# Designing a minibinder for a DUF2946 family protein

The target is a member of the DUF2946 protein family, and the binder is a 68-residue minibinder.

Target sequence: MDDIVKQAMAKWPNVPNCYGWLGLDARGNWRMRDERAQQLGLAGDKLSNPALVGFIVRNYGSDERGCWYFQNGPQRVYLNLETTPFVARTDPAAGFALHTGAAFAPEAAWLTEAGELVLRQGDTVAQLDDRDMAQAMERLEIGGRPAGDDALLAWLSAADATRGQTPDRTAPATDAAPNRGLSPVSAPLVLRAGGRDIPVQHLRSEDIPSRFNFQRLPAA

Starting binder sequence: SEEEEVREELERLREEVEEKLEEAGDDEEERIRLEEEFIDQVIGVLGGQPEDSIRYWFKFVYDVLEED

Predicted structure:
Amino acid sequence: MDDIVKQAMAKWPNVPNCYGWLGLDARGNWRMRDERAQQLGLAGDKLSNPALVGFIVRNYGSDERGCWYFQNGPQRVYLNLETTPFVARTDPAAGFALHTGAAFAPEAAWLTEAGELVLRQGDTVAQLDDRDMAQAMERLEIGGRPAGDDALLAWLSAADATRGQTPDRTAPATDAAPNRGLSPVSAPLVLRAGGRDIPVQHLRSEDIPSRFNFQRLPAA
Amino acid sequence: SEEEEVREELERLREEVEEKLEEAGDDEEERIRLEEEFIDQVIGVLGGQPEDSIRYWFKFVYDVLEED
Repeated sequence: MDDIVKQAMAKWPNVPNCYGWLGLDARGNWRMRDERAQQLGLAGDKLSNPALVGFIVRNYGSDERGCWYFQNGPQRVYLNLETTPFVARTDPAAGFALHTGAAFAPEAAWLTEAGELVLRQGDTVAQLDDRDMAQAMERLEIGGRPAGDDALLAWLSAADATRGQTPDRTAPATDAAPNRGLSPVSAPLVLRAGGRDIPVQHLRSEDIPSRFNFQRLPAA
Repeated sequence: SEEEEVREELERLREEVEEKLEEAGDDEEERIRLEEEFIDQVIGVLGGQPEDSIRYWFKFVYDVLEED
């Protein structure tokens, strides 16, 4: 956080928070949503000026509610997030990079039924930009072999079929193999990145915000 | 009026940064420095103003920096 911003917060401690004026889209673009865009539910105009974008990035953070904001001097400007608080791209030198320009070395990954790949390093959660999904798919493996479309669909179907299963304590044993594992699964899905294998878990698209403790549409 | 004084100061800052950017020409490092200084100056003018003036900050800074 910039020193001028810290000084402004101390000088003007009672400035109300701002909601609805800033967005971050699924491709990592910062967007200004003026009154018309807010009224019409539009994503807003892309911010591209390097000084302005840099100022936002240096002053970007979250609160105890899991709501993300940019500290604009004395005022928090809360974000509407299309996806996750960060957005990832593939990067030839670093493997991945965040929309902020920072290098990103994910330790864990999740794939959703909607084809969303969510990556995490520490507390940083970033969905992969859809333009890079083809490159990422080439790095997915099941059983040590590149994951073809059919194998990946089978993996997703198997994960989804077991997700809603709850052991029934009163149900008799059946010909289905109920205790081979309460969650029978296909071979593990792995993302190969940076010379290592990152395990990939299933996640429902609707569960992304709750799983990672953030809010997409903050309100007062 | 305080509102008119704020508007006059913002207009002065806009004219000043536009003149300095014209003088800097193609010097990318100097342009970024000037634009960062402009952002800081507008915070100083609008930081103590009513809530609506802060919302105006975002639109004002956008119009100045994204139109150049």

The site combines hydrophobic target residues, including Trp21, Met32, Leu52, Phe55 and Phe70, with loops carrying Ser48, Asn49 and Gln75. The binder meets it mainly with its second and third helices. All structures and outcomes here are computed, not measured.

## 1. G47A

How does G47A alter the interaction with the target? The predicted interaction is diminished. Binder Gly47, in helix 2, only grazes target Trp12, Val15 and Pro74. Alanine rests against Trp12 and Pro74, and binder Pro50 gains contact with target Val15. These added contacts do not explain the decline. The starting design stays.

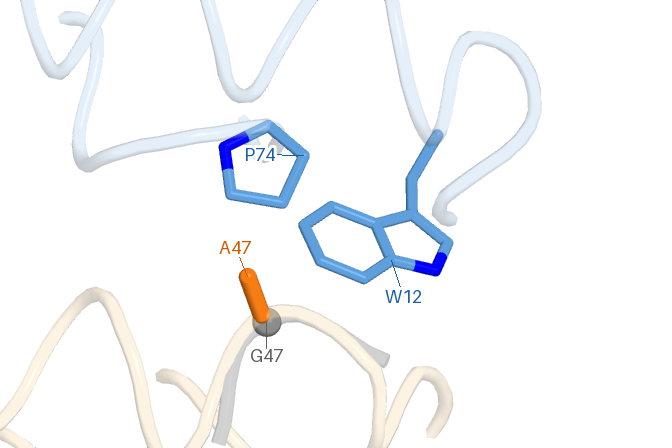
G47A beside target Trp12 and Pro74, with the old side chain gray, the new one orange and target residues blue. Each close-up shows one of several predicted models, with close polar atoms joined by dashes; the description keeps to bonds found in a majority of the models.

## 2. G47E/F58Y

What happens to binding in the G47E/F58Y mutant? It is predicted to fall sharply. Binder Glu47 lies against target Ala8 and Trp12 and forms a salt bridge with Lys11. In helix 3, binder Phe58 touches target Trp21, Leu22, Met32 and Leu47, whereas tyrosine keeps only Met32. Its hydroxyl may suit this hydrophobic patch poorly, but either substitution could be responsible, and neither is kept.

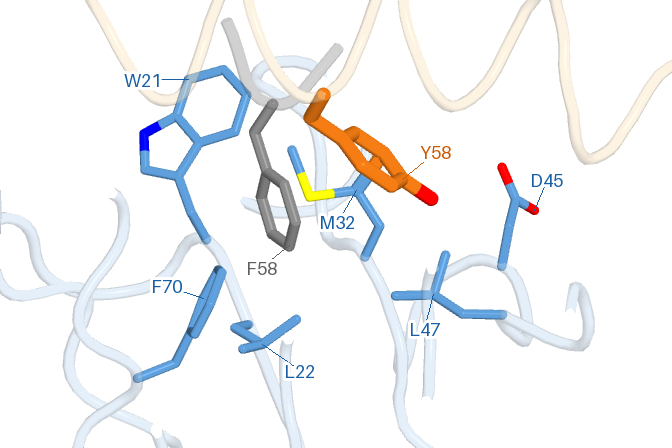
F58Y with target Trp21, Leu22, Met32 and Leu47.

## 3. F58V

Does F58V gain or lose affinity compared with the best design so far? It loses predicted affinity and is dropped. Like tyrosine, valine at binder position 58 holds on to target Met32 alone. Binder Trp57 also loses target Phe55, and binder Tyr62 loses target Asp45. The patch seems to want a side chain that is both large and nonpolar.

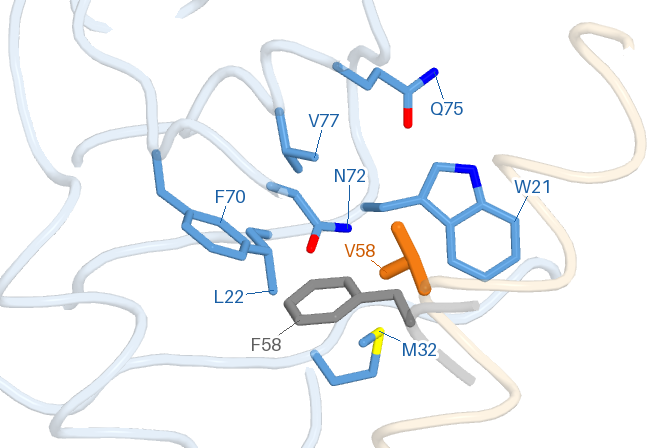
F58V with target Trp21, Leu22 and Met32.

## 4. L65A

Does L65A undermine what the starting design does well? Yes, severely, according to the prediction. Binder Leu65, late in helix 3, leans on target Asn49 and makes a backbone hydrogen bond to it. With alanine, no reliable bound arrangement emerges. Alanine has the same backbone groups, so the missing side-chain bulk probably matters. Leucine stays.

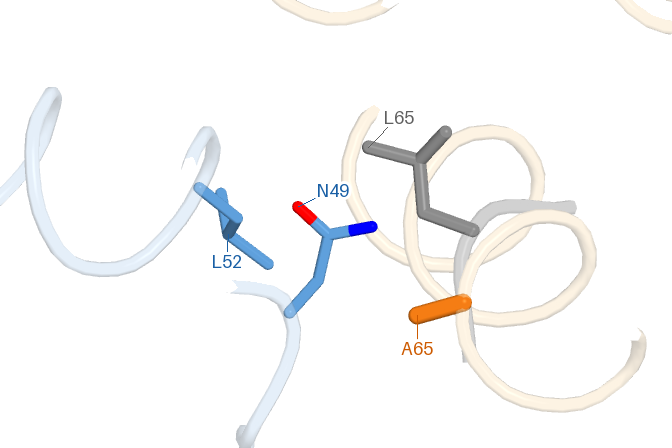
L65A near target Asn49 and Leu52.

## 5. R55F/E66D

Does R55F/E66D help or harm binding? It harms predicted binding greatly, and is discarded. In helix 3, binder Phe55 extends arginine's contact with target Trp21 to Cys18, Met32 and Val77. Binder Glu66 lies along target Leu47, Ser48 and Asn49, hydrogen bonding to Ser48 and to the backbones of Ser48 and Asn49. Aspartate loses these bonds and merely brushes target Lys46 and Ser48. Its shorter reach is a plausible cause, though the two substitutions are not tested separately.

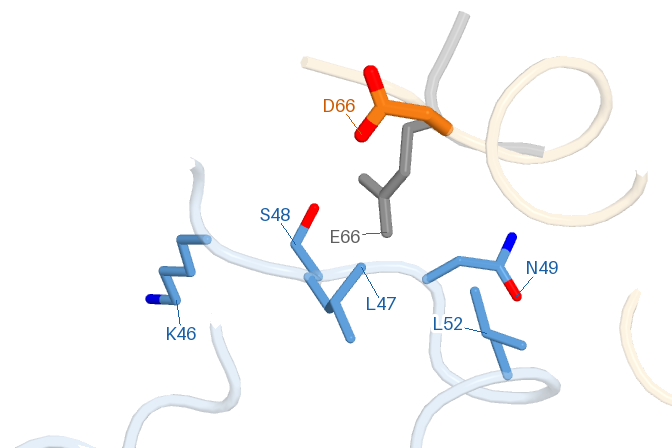
E66D beside target Lys46, Leu47, Ser48 and Asn49.

## 6. F38Y

Is binding worse or better with F38Y? It is predicted to be better, and this mutant becomes the best design so far. Neither side chain at binder position 38, in helix 2, touches the target consistently, so the effect is presumably indirect. Binder Ile54 trades target Gln75 for Trp21, and binder Trp57 gains a hydrogen bond to target Asn72, while other contacts come and go.

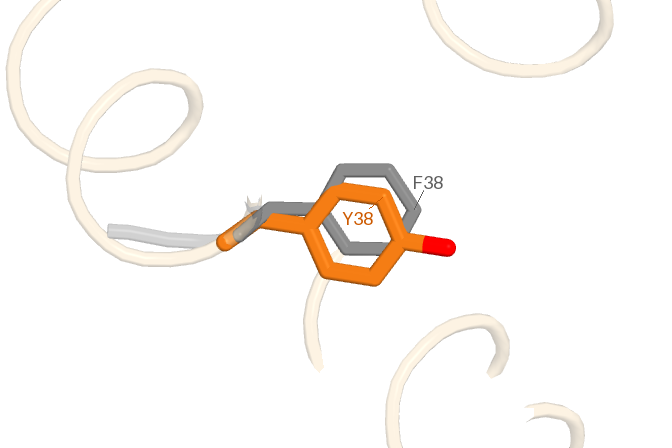
F38Y, with no target residue close enough to be drawn.

## 7. L65R

How does L65R change the interaction? The modelled interaction weakens, so the F38Y design stands. Binder Arg65 makes no lasting target contact, giving up leucine's packing and backbone hydrogen bond with target Asn49. Neighboring binder Glu66 loses target Leu47 and its bond to the Ser48 backbone. A long, charged side chain seems to seat this end of the helix less well.

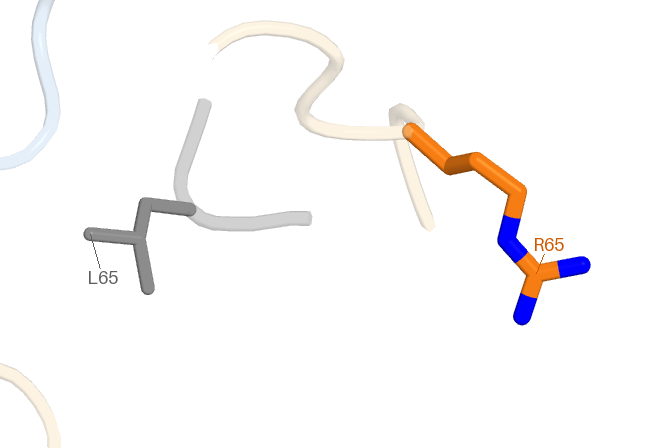
L65R, with the old binder laid onto the new pose and no target residue near enough to draw.

## 8. L65D

What happens to binding in the L65D mutant? It is expected to drop steeply, and the mutant is set aside. Binder Leu65 rests on target Asn49, but with aspartate the complex cannot be placed with confidence. Alongside alanine and arginine, this suggests that the position needs nonpolar bulk rather than either charge.

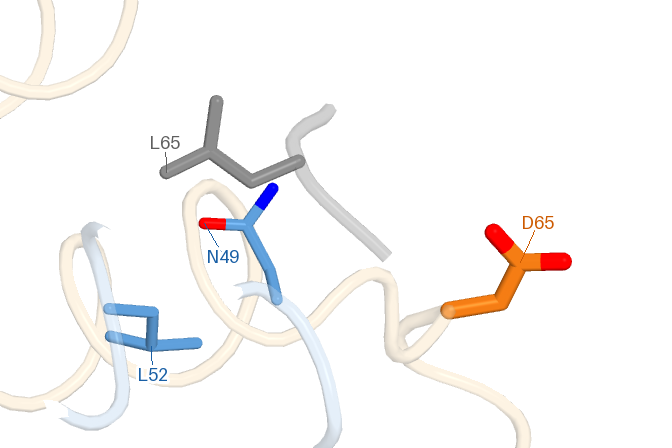
L65D laid onto the earlier design's pose, near target Asn49 and Leu52.

## 9. E66F

Does E66F gain or lose affinity? It suffers a large predicted loss, with no dependable binding geometry. Phenylalanine cannot make the side-chain hydrogen bonds that binder Glu66 offers the target's Ser48–Asn49 loop. Together with the aspartate mutant, this hints that both polarity and reach count here. Glutamate is retained.

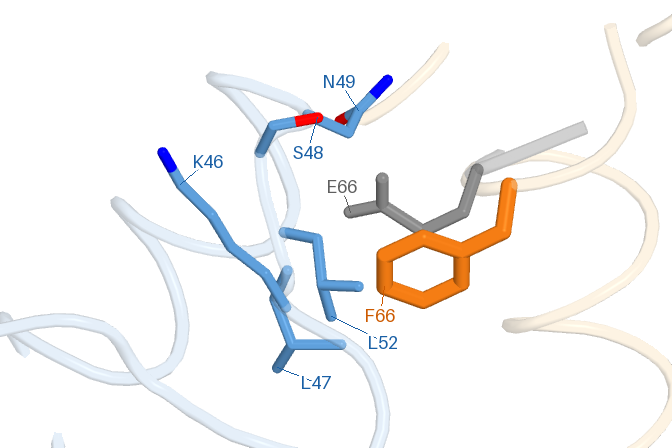
E66F laid onto the earlier design's pose, beside target Leu47, Ser48 and Asn49.

## 10. E35G/S53L

Does E35G/S53L undermine the best design so far? No, it is predicted to build on it, and both substitutions are carried forward. In helix 3, binder Ser53 scarcely reaches target Gln75, whereas leucine packs against Pro74 and Gln75. In helix 2, binder Gly35 gives up glutamate's hydrogen bond to target Asn49 and just skims Ala51. Binder Glu36 also loses its salt bridge with target Arg58. The new packing may outweigh these polar losses, but neither substitution can be credited alone.

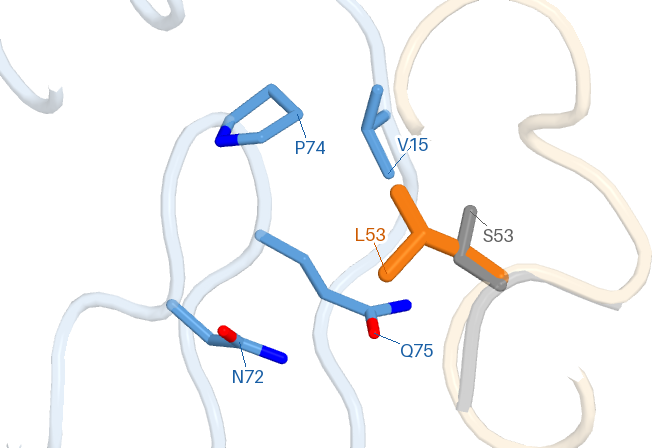
S53L with target Val15, Asn72, Pro74 and Gln75.

## 11. V61L

Does V61L help or harm binding? It does great harm in the prediction, so valine stays. Binder Val61, in helix 3, hardly touches target Leu52. Leucine packs against it, but the whole binder shifts. Despite new contacts elsewhere, binder Leu53 loses target Gln75, and binder Ile54 loses target Cys18 and Trp21. The larger side chain probably crowds the helix out of position.

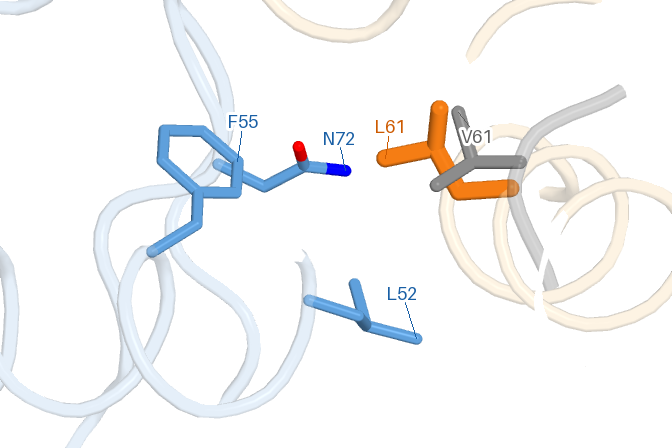
V61L with target Leu52, Phe55 and Asn72.

## 12. I54V

Is binding worse or better with I54V? It is predicted to be far worse, and the substitution is rejected. Binder Ile54, early in helix 3, nestles against target Cys18 and Trp21. Valine is only one carbon smaller, yet yields no convincing complex. This hydrophobic contact may depend on isoleucine's full reach.

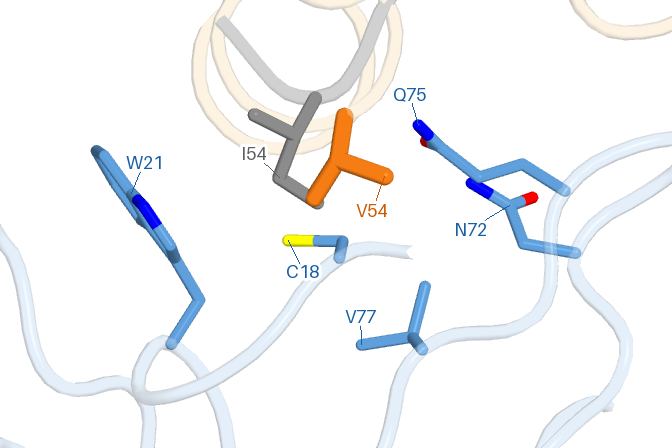
I54V with target Cys18, Trp21 and Val77.

## 13. L65Y/E66S

How does L65Y/E66S alter the interaction? The computed interaction is greatly diminished, with no trustworthy pose, and neither substitution is kept. Both binder residues that hold the target's Ser48–Asn49 loop change at once. Tyrosine may fit less well than leucine, and serine may be too short to replace glutamate's hydrogen bonds, but their effects cannot be separated.

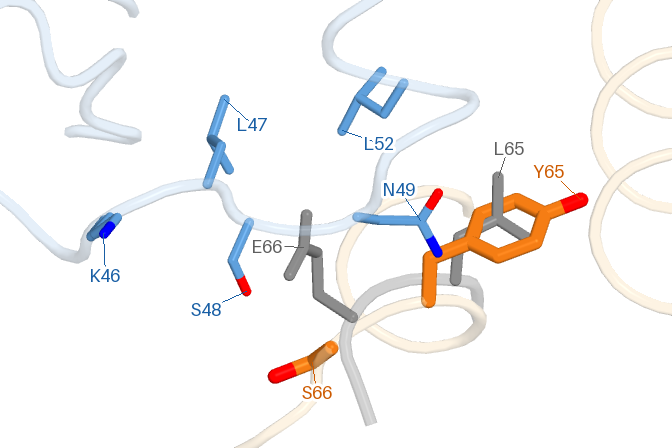
L65Y/E66S beside target Leu47, Ser48, Asn49 and Leu52.

## 14. I54K/Y62M

What happens to binding in the I54K/Y62M mutant? It is predicted to plunge, leaving the binder's placement uncertain. Binder Lys54 brings a charge where isoleucine meets target Cys18 and Trp21. Binder Met62, also in helix 3, removes the ring that rests on target Met32 and Leu47. Either could disrupt hydrophobic packing, and the pair is dropped.

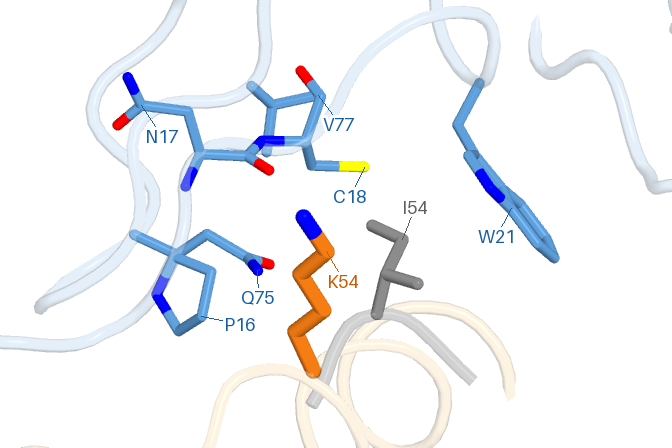
I54K laid onto the earlier design's pose, near target Cys18, Trp21 and Val77.

## 15. W57F

Does W57F gain or lose affinity compared with the best design so far? It gains predicted affinity and is carried forward. Binder Trp57, in helix 3, contacts target Met32, Leu52, Phe70 and Asn72, and hydrogen bonds to Asn72. Phenylalanine gives up Met32 and the hydrogen bond, keeps the other contacts and picks up target Phe55. The smaller ring may fit this largely hydrophobic pocket more comfortably.

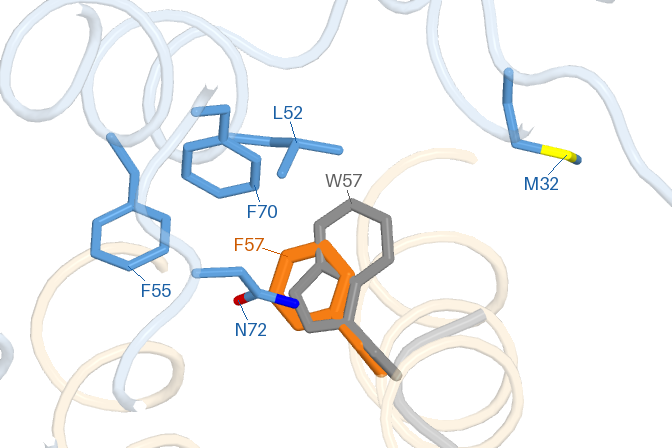
W57F with target Met32, Leu52, Phe55, Phe70 and Asn72.

## 16. E36Y

Does E36Y undermine the best design so far? Yes, the predicted damage is large, and glutamate stays. Binder Glu36, in helix 2, sits against target Ala51, and with tyrosine no credible pose is found. The ring may be too bulky here. The earlier salt bridge to target Arg58 is already gone, so its loss is not the explanation.

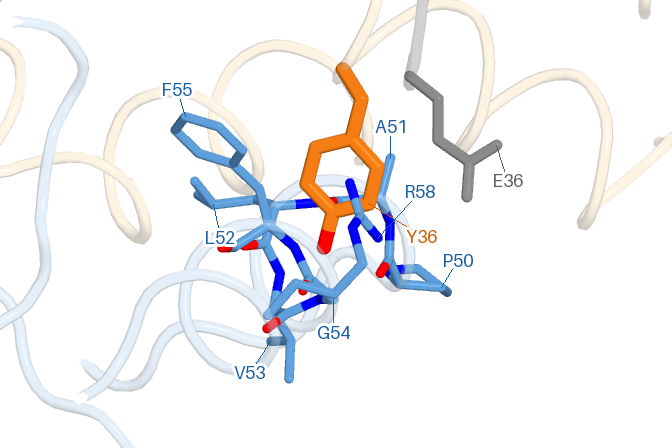
E36Y laid onto the earlier design's pose, near target Ala51, Phe55 and Arg58.

## 17. L65A

Does L65A help or harm binding now that the design has changed elsewhere? It again harms predicted binding severely and is not kept. Binder Leu65 still packs against target Asn49 and hydrogen bonds to it through the backbone, while alanine again gives no well-defined complex. The other substitutions apparently cannot compensate for losing leucine.

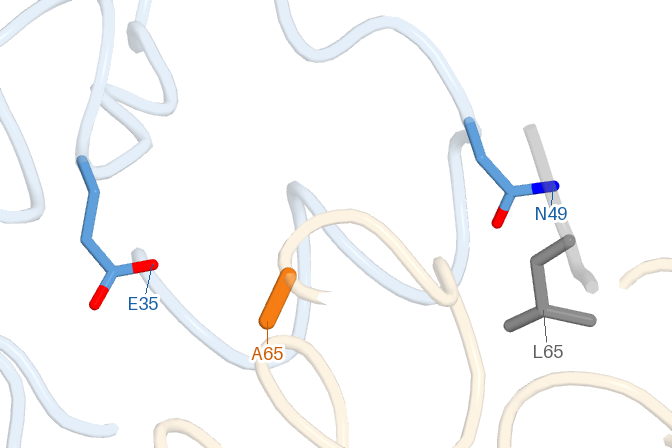
L65A laid onto the earlier design's pose, near target Glu35 and Asn49.

## What this target wants from a binder

The best design overall carries E35G/F38Y/S53L/W57F. It is predicted to bind far better than the starting design, with a confidently modelled interface.

Final binder sequence: SEEEEVREELERLREEVEEKLEEAGDDEEERIRLGEEYIDQVIGVLGGQPEDLIRYFFKFVYDVLEED

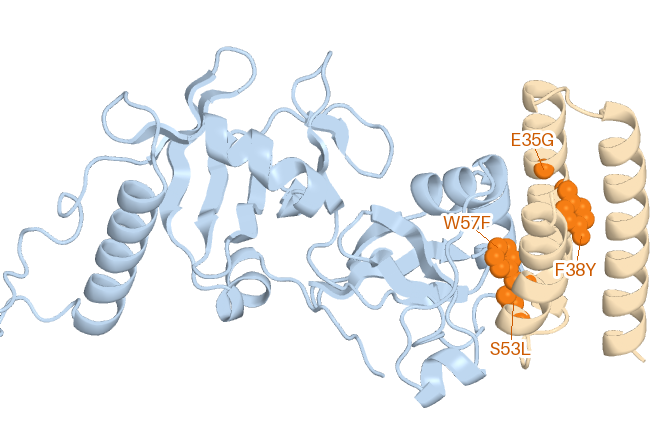
The final complex, with the target pale blue, the binder pale orange and side chains that differ from the start as orange spheres.

The predictions favor a closely fitted hydrophobic face on binder helix 3. Isoleucine at 54 meets target Cys18, Trp21 and Val77. Phenylalanine at 57 sits among target Leu52, Phe55 and Phe70, and phenylalanine at 58 covers target Trp21 and Met32. Binder Tyr62 extends this face, and binder Ile32, Ile39 and Ile43, never varied here, add packing from helix 2.

At the target's Ser48–Asn49 loop, the predictions favor leucine at binder position 65 for packing and glutamate at 66 for hydrogen bonds. They also favor tyrosine at binder position 38, away from the target, and Leu53 together with Gly35.

They argue against shrinking binder positions 54, 58 or 65, placing a charge at 65, putting the tested aromatic rings at 36 or 66, and enlarging Gly47 or Val61. A new contact is expected to help only when the rest of the interface stays well seated.